# Mutating a nanobody against KhpA

The nanobody covers the exposed face of a β-sheet and the side of an adjoining helix on KhpA, an RNA-binding protein from Myxococcia. The sheet mixes valines with polar and charged side chains. All structures and binding outcomes here are computational predictions, and none comes from an assay.

Target sequence: MNELVKTIVASIVDAPTEVRTFVVESGSTIVIELTVARDDIGKVIGRQGSMARSLRTILSNAATKLQRRSVLQIIE

Starting nanobody: QVQLVESGGGLVRPGGSLRLSCAASGSIADLFMVGWYRQAPGKQRELVARILNDGSIYYADSVKGRFTISRDNAKNAVYLQMNSLKPEDTAVYYCNAIDDSYYGRSYWGQGTQVTVSS

A model of the two together, with the target as the first chain:
């Protein structure tokens, strides 16, 4: 789950080596905390939040296959 | 919807203590996660501490042993007891919650300023 996020985000941002994920799990829920370079936050959010919504949809569908719930928290 | 309101910030000398409070408009017992983040001027917001719904607690390494997070479901509040404060702890502190919905909605308070200065 976190490696999927890192791979996608690293392909989008200008500073891929600054991409960090931290995973928190409780029950069937997985929270992925995503940190990127400050100047890359806009790329991860996207215009009107469109990139963030897409990332969340991809992760949610992947988590559902594992019978889990995913939460993506983008640290600004 | 959940609304979060922080309070308890202020000016304190190094070595001092403050207790931050976060009042929630919805029941915190139904939230997946509650916690505190902080943001110093010119820096990104960073995790300070959090409590998950299973009772697990996490602290940033920089605050371990000095800060204590707690919650009181009866008062519908989350607290951060900050002891042995250092100038490096100066920041705006934000309360954060993630609800237990399918996508896990995230909620932030307005922030409360903590300044540690001699």
């Amino acid at each position: 789950m976190n490696e999927l996020v890192k791979t996608i985000v690293a392909s989008i941002v200008d500073a891929p080596t600054e991409v960090r994920t931290f995973v928190v799990e409780s029950g069937s829920t997985i929270v992925i905390e995503l940190t990127v370079a400050r100047d890359d936050i806009g790329k991860v959010i996207g215009r009107q939040g469109s990139m963030a919504r897409s990332l969340r949809t991809i992760l949610s569908n992947a988590a559902t296959k594992l019978q889990r719930r995913s939460v993506l928290q983008i640290i600004e | 919807q959940v609304q979060l309101v922080e309070s308890g910030g202020g000016l304190v000398r190094p070595g001092g203590s403050l207790r931050l409070s976060c009042a929630a408009s919805g029941s915190i017992a139904d939230l997946f996660m509650v916690g505190w983040y902080r943001q110093a001027p010119g820096k990104q917001r960073e995790l300070v501490a959090r409590i998950l719904n299973d009772g697990s607690i996490y602290y940033a390494d920089s605050v371990k042993g000095r800060f204590t997070i707690s919650r009181d479901n009866a008062k519908n509040a989350v607290y951060l007891q900050m002891n042995s404060l250092k100038p490096e702890d100066t920041a705006v502190y934000y309360c954060n919650a993630i609800d237990d919905s399918y996508y896990g909605r995230s909620y932030w308070g307005q922030g409360t300023q903590v300044t540690v200065s001699s």

Numbering is sequential along each chain, not by an antibody scheme. Each trial mutates the reference, the best nanobody so far.

1. L52Q, Y102F and R105E. Leu52 in CDR2 lies against target Val24 and Ser26; in CDR3, Tyr102 hydrogen-bonds to target Ser60 and Thr64, and Arg105 has no steady partner. The variant is predicted to bind better and becomes the reference. In a shifted pose, Gln52 hydrogen-bonds to target Thr29, Phe102 rests on Ser60, and Glu105 forms a salt bridge with target Arg56. The charge reversal plausibly suits this basic helix, though its share is not isolated.

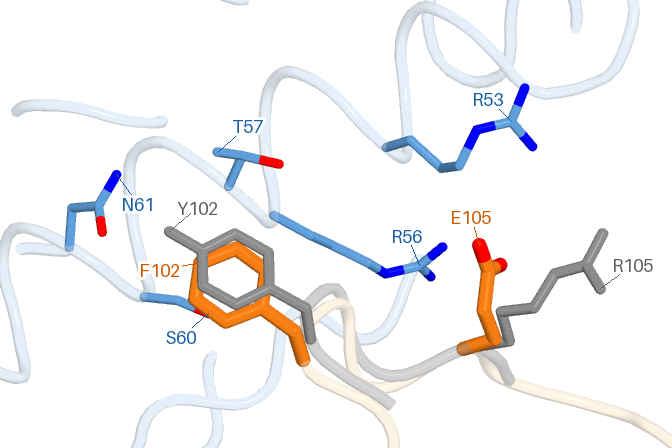
Y102F and R105E near target Arg56 and Ser60, with the old binder overlaid on the new pose (old side chains gray, new orange, target blue). Dashes in these pictures mark polar contacts in a single prediction; the text follows the consensus of the predictions, so the two can differ.

2. S56K and F102N. Ser56 in CDR2 grazes target Ser26 and Gly27, while Phe102 rests on target Ser60. The pair is predicted to impair binding severely and is dropped. No reliable pose emerges, so contacts cannot explain the loss.

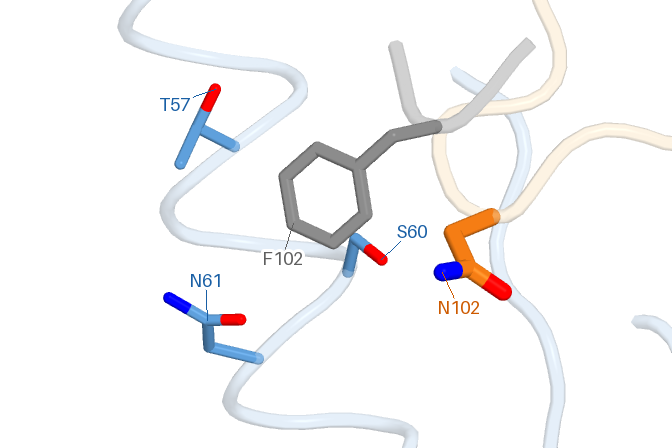
F102N near target Thr57, Ser60 and Asn61.

3. Y103Q, G104Q and E105D, all in CDR3. Tyr103 lies against target Arg53 and Thr57, Gly104 skims target Arg56, and Glu105 pairs with that arginine. Predicted binding is about the same, and the reference stays. Gln104 reaches target Val71 and the Ser70 backbone, but the salt bridge and much helix packing disappear. Gains on the sheet may offset losses on the helix.

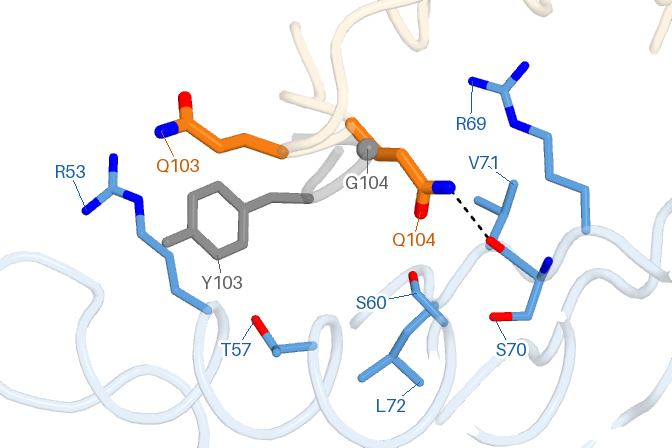
G104Q and Y103Q among target Arg53, Thr57, Ser70 and Val71.

4. F32H and F102L. Phe32 in CDR1 covers target Thr29, Arg69 and Val71; Phe102 meets target Ser60. By the model, this variant is less likely to bind, and it is set aside. His32 hydrogen-bonds to Thr29 but leaves Val71, and Leu102 makes only glancing contacts. Reduced nonpolar packing is a likely cause.

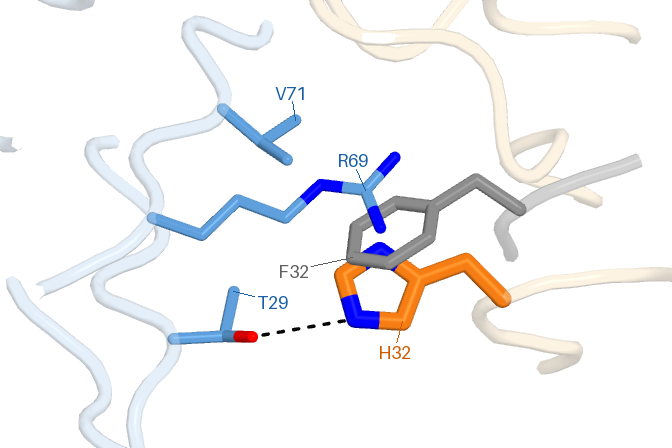
F32H beside target Thr29, Arg69 and Val71.

5. Y58A and F102W. Tyr58 in CDR2 sits on target Val24, and Phe102 on target Ser60. The mutations are predicted to diminish binding and are not kept. The pose is uncertain; either removing one ring or enlarging the other could be responsible.

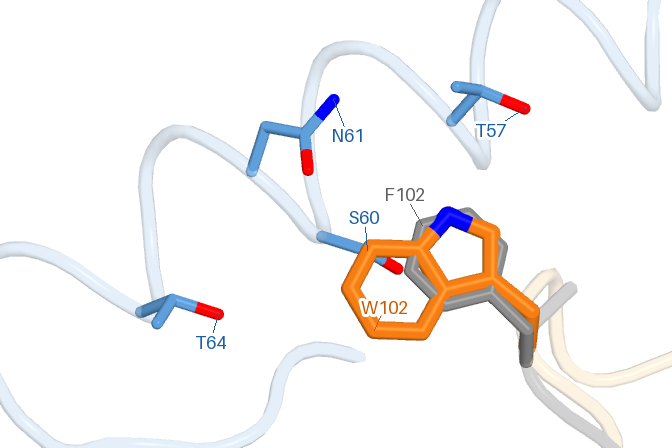
F102W near target Ser60, Asn61 and Thr64, with the variant overlaid on the reference pose.

6. S56P and D99V. Ser56 brushes target Ser26 and Gly27, and Asp99 in CDR3 just reaches target Arg69. The variant is predicted to bind worse, so the reference stands. Without a dependable pose, altered loop shape is only a guess at the cause.

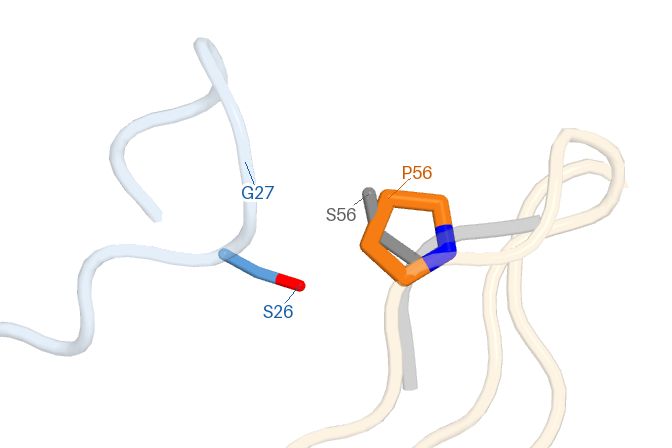
S56P beside target Ser26 and Gly27.

7. R50L and G104Y. Arg50 in CDR2 contacts target Val31 and forms a salt bridge with target Glu33; Gly104 skims target Arg56. Together they are predicted to improve binding, giving a new reference. Tyr104 lies across target Arg69 and Val71, while Leu50 hardly reaches Val31. The added packing may outweigh the lost salt bridges of binder Arg50 and Asp100.

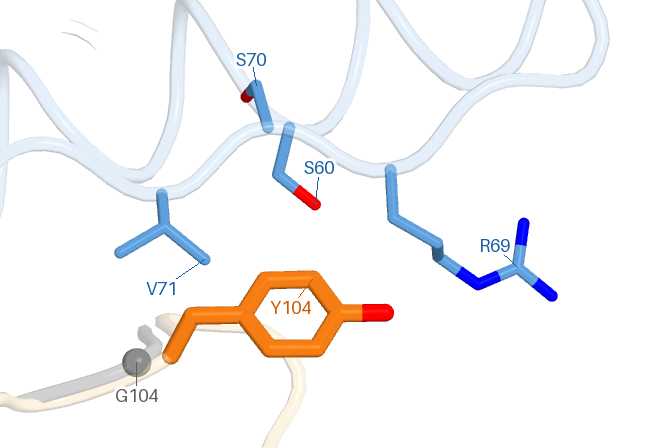
G104Y beside target Arg69, Ser70 and Val71.

8. F32R and I98M. Phe32 covers target Thr29, Arg69 and Val71, and Ile98 in CDR3 shares that valine. This pair is predicted to impair binding and is discarded. Met98 keeps Val71 and adds target Gln73, but Arg32 retains only Arg69, putting two positive charges together. Repulsion and lost packing probably contribute.

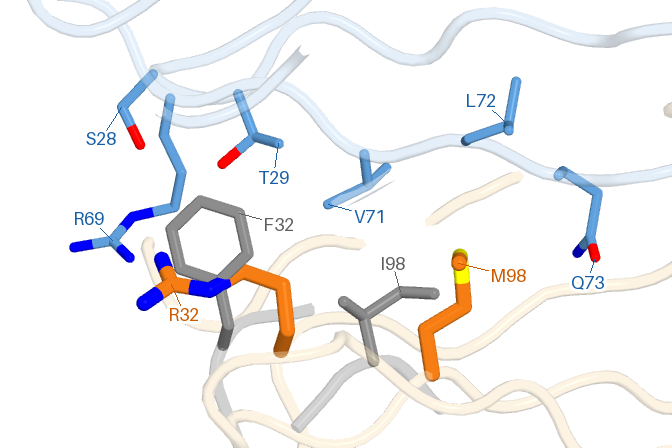
F32R and I98M near target Thr29, Arg69, Val71 and Gln73.

9. S56L and E105R. Ser56 grazes target Ser26 and Gly27, while Glu105 now pairs with both target Arg53 and Arg56. The model makes binding less likely, and the reference holds. Leu56 remains marginal, and Arg105 finds no stable partner. The lost salt bridges are the likely cost, consistent with trial 1.

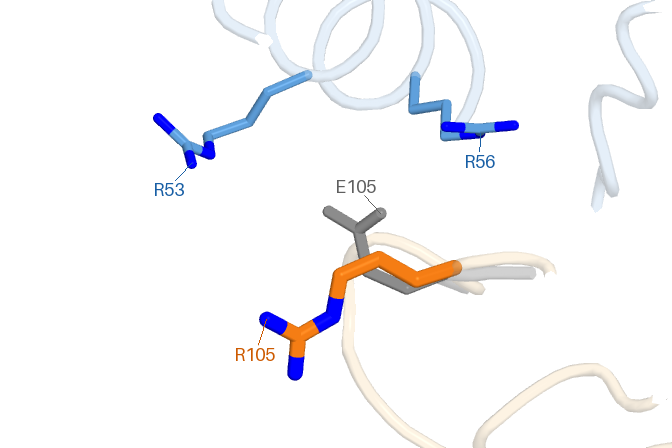
E105R near target Arg53 and Arg56.

10. Q52S and F102Q. Gln52 hydrogen-bonds to target Thr29; Phe102 lies against target Ser60 and Asn61, with a backbone hydrogen bond to the serine. Predicted binding is essentially unchanged, and neither mutation is kept. Both new residues make only faint contact, while framework Tyr37 picks up target Glu33 and Ile75. Either this compensates or the lost contacts matter little.

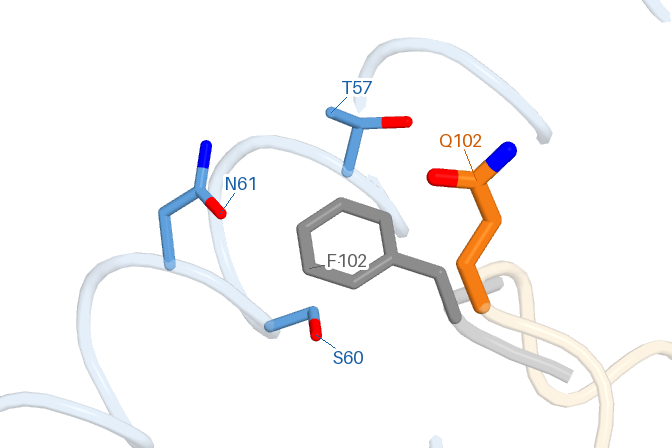
F102Q beside target Thr57, Ser60 and Asn61.

11. F32Y, Y58N and F102V. Phe32 covers target Thr29, Arg69 and Val71, Tyr58 meets target Val24, and Phe102 meets target Ser60 and Asn61. The combination is predicted to bind worse and is dropped. Tyr32 and Asn58 keep their packing and add hydrogen bonds, but Val102 only skims Ser60, and binder Met33 leaves Thr29. The contacts single out no clear cause.

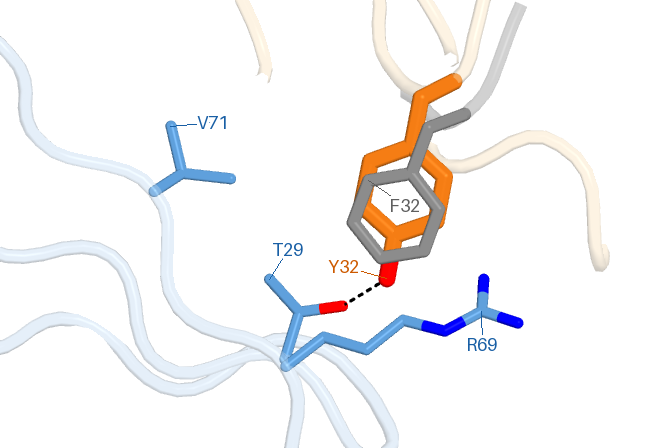
F32Y near target Thr29, Arg69 and Val71.

12. Y103E. Tyr103 lies against Arg53 and Thr57 on the target helix. This mutation is predicted to boost binding and enters the reference. Glu103 keeps the Thr57 contact, and framework Gln39 gains a hydrogen bond to the backbone of target Glu76. Glu103 forms no salt bridge, so longer-range attraction to the helix arginines may be the benefit.

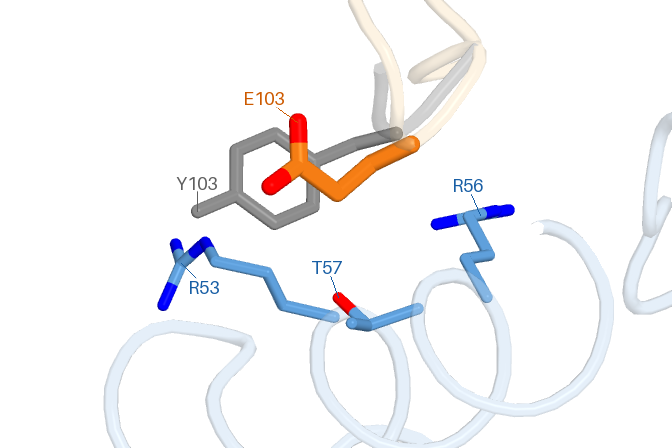
Y103E among target Arg53, Arg56 and Thr57.

13. F32L. The Phe32 ring spans target Thr29, Arg69 and Val71. The variant is predicted to bind worse, and phenylalanine stays. Leu32 holds only Arg69, and new hydrogen bonds from binder Gln52 to target Ser26 do not make up the difference. Leucine seems too small to span the patch.

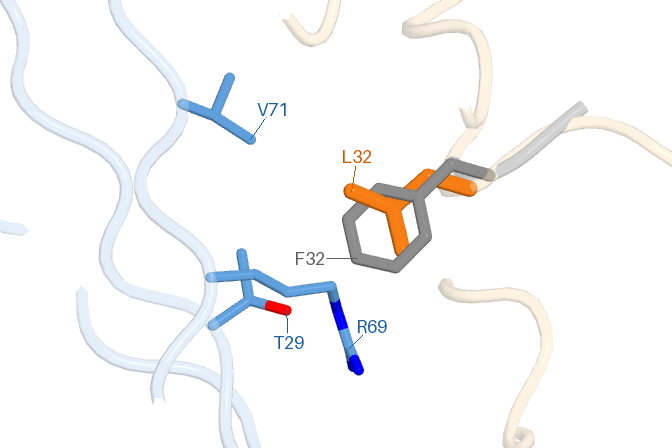
F32L beside target Thr29, Arg69 and Val71.

14. Y58K and S106L. Tyr58 sits on target Val24, and Ser106 in CDR3 hydrogen-bonds to target Gln73. By the model, the variant is far less likely to bind, and it is discarded. No trustworthy pose results. Leucine's side chain cannot make the serine's hydrogen bond, and lysine may cover valine poorly.

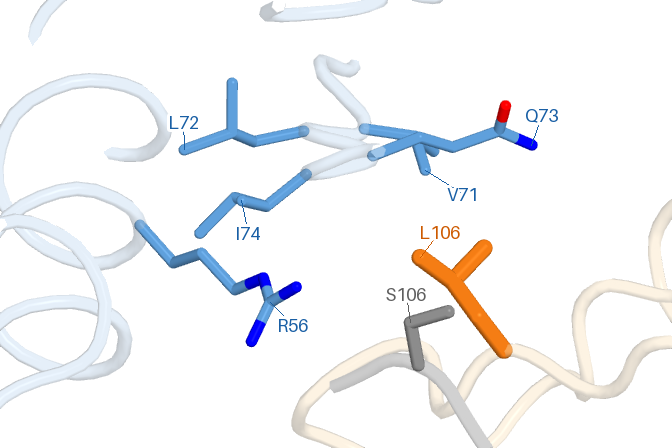
S106L near target Arg56, Val71 and Gln73.

15. S56N and Y104L. Ser56 brushes target Ser26; Tyr104 lies across target Arg69 and Val71 and hydrogen-bonds to the arginine. The pair is predicted to improve binding and is carried forward. Asn56 hydrogen-bonds to Ser26 and the target Gly27 backbone, Leu104 stays against Arg69, and binder Asp100 regains its salt bridge to that arginine. Asparagine's longer reach may help, as may the room left by tyrosine.

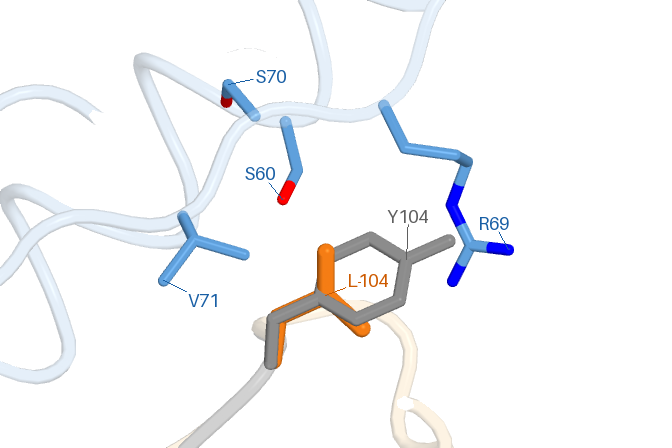
Y104L beside target Arg69, Ser70 and Val71.

16. F32L and L104V. Phe32 covers target Thr29, Arg69 and Val71, and Leu104 also leans on Arg69. These mutations are predicted to diminish binding sharply and are not kept. The pose shifts, Leu32 holds only Thr29, and Val104 has no lasting contact. Shrinking both side chains around Arg69 probably loosens this region.

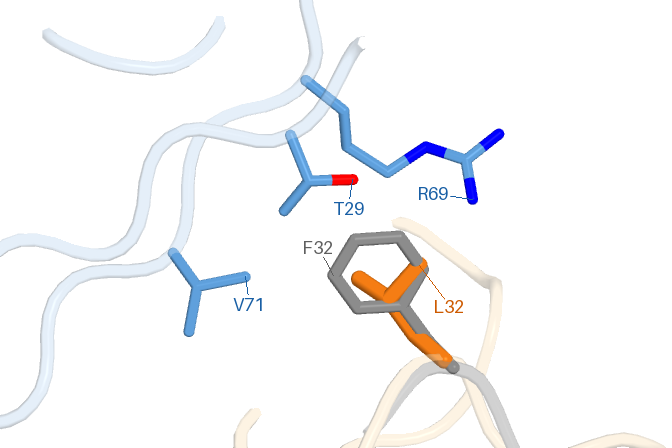
F32L near target Thr29, Arg69 and Val71, with the old binder overlaid on the new pose.

The best design comes from trial 15 and is predicted to bind far better than the start, with a confidently modelled interface. It carries R50L, L52Q, S56N, Y102F, Y103E, G104L and R105E.

Final nanobody: QVQLVESGGGLVRPGGSLRLSCAASGSIADLFMVGWYRQAPGKQRELVALIQNDGNIYYADSVKGRFTISRDNAKNAVYLQMNSLKPEDTAVYYCNAIDDSFELESYWGQGTQVTVSS

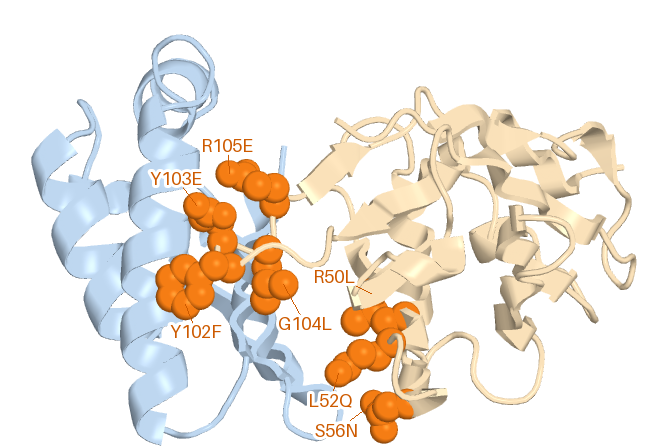
The final complex, with the target pale blue, the nanobody pale orange and mutated side chains as orange spheres.

On the sheet, the predictions favor phenylalanine at binder position 32, spanning target Thr29, Arg69 and Val71, and leucine or tyrosine at 104 against Arg69. Binder Tyr58 on target Val24 and Ile98 on Val71 extend the packing. Hydrogen bonds border it: binder Asn56 reaches target Ser26 and Gly27, while binder Tyr37, Asn96 and Ser106 converge on target Gln73.

Toward the helix bearing target Arg53 and Arg56, the predictions favor acidic side chains at binder positions 103 and 105. Binder Phe102 fits against target Ser60, although a variant with glutamine there fares similarly.

The predictions disfavor replacing binder Phe32, placing arginine opposite the target's arginines, and giving up binder Tyr58 or Ser106. Only Y103E and F32L are tested alone, so the other preferences are inferred from combined mutations and modelled contacts.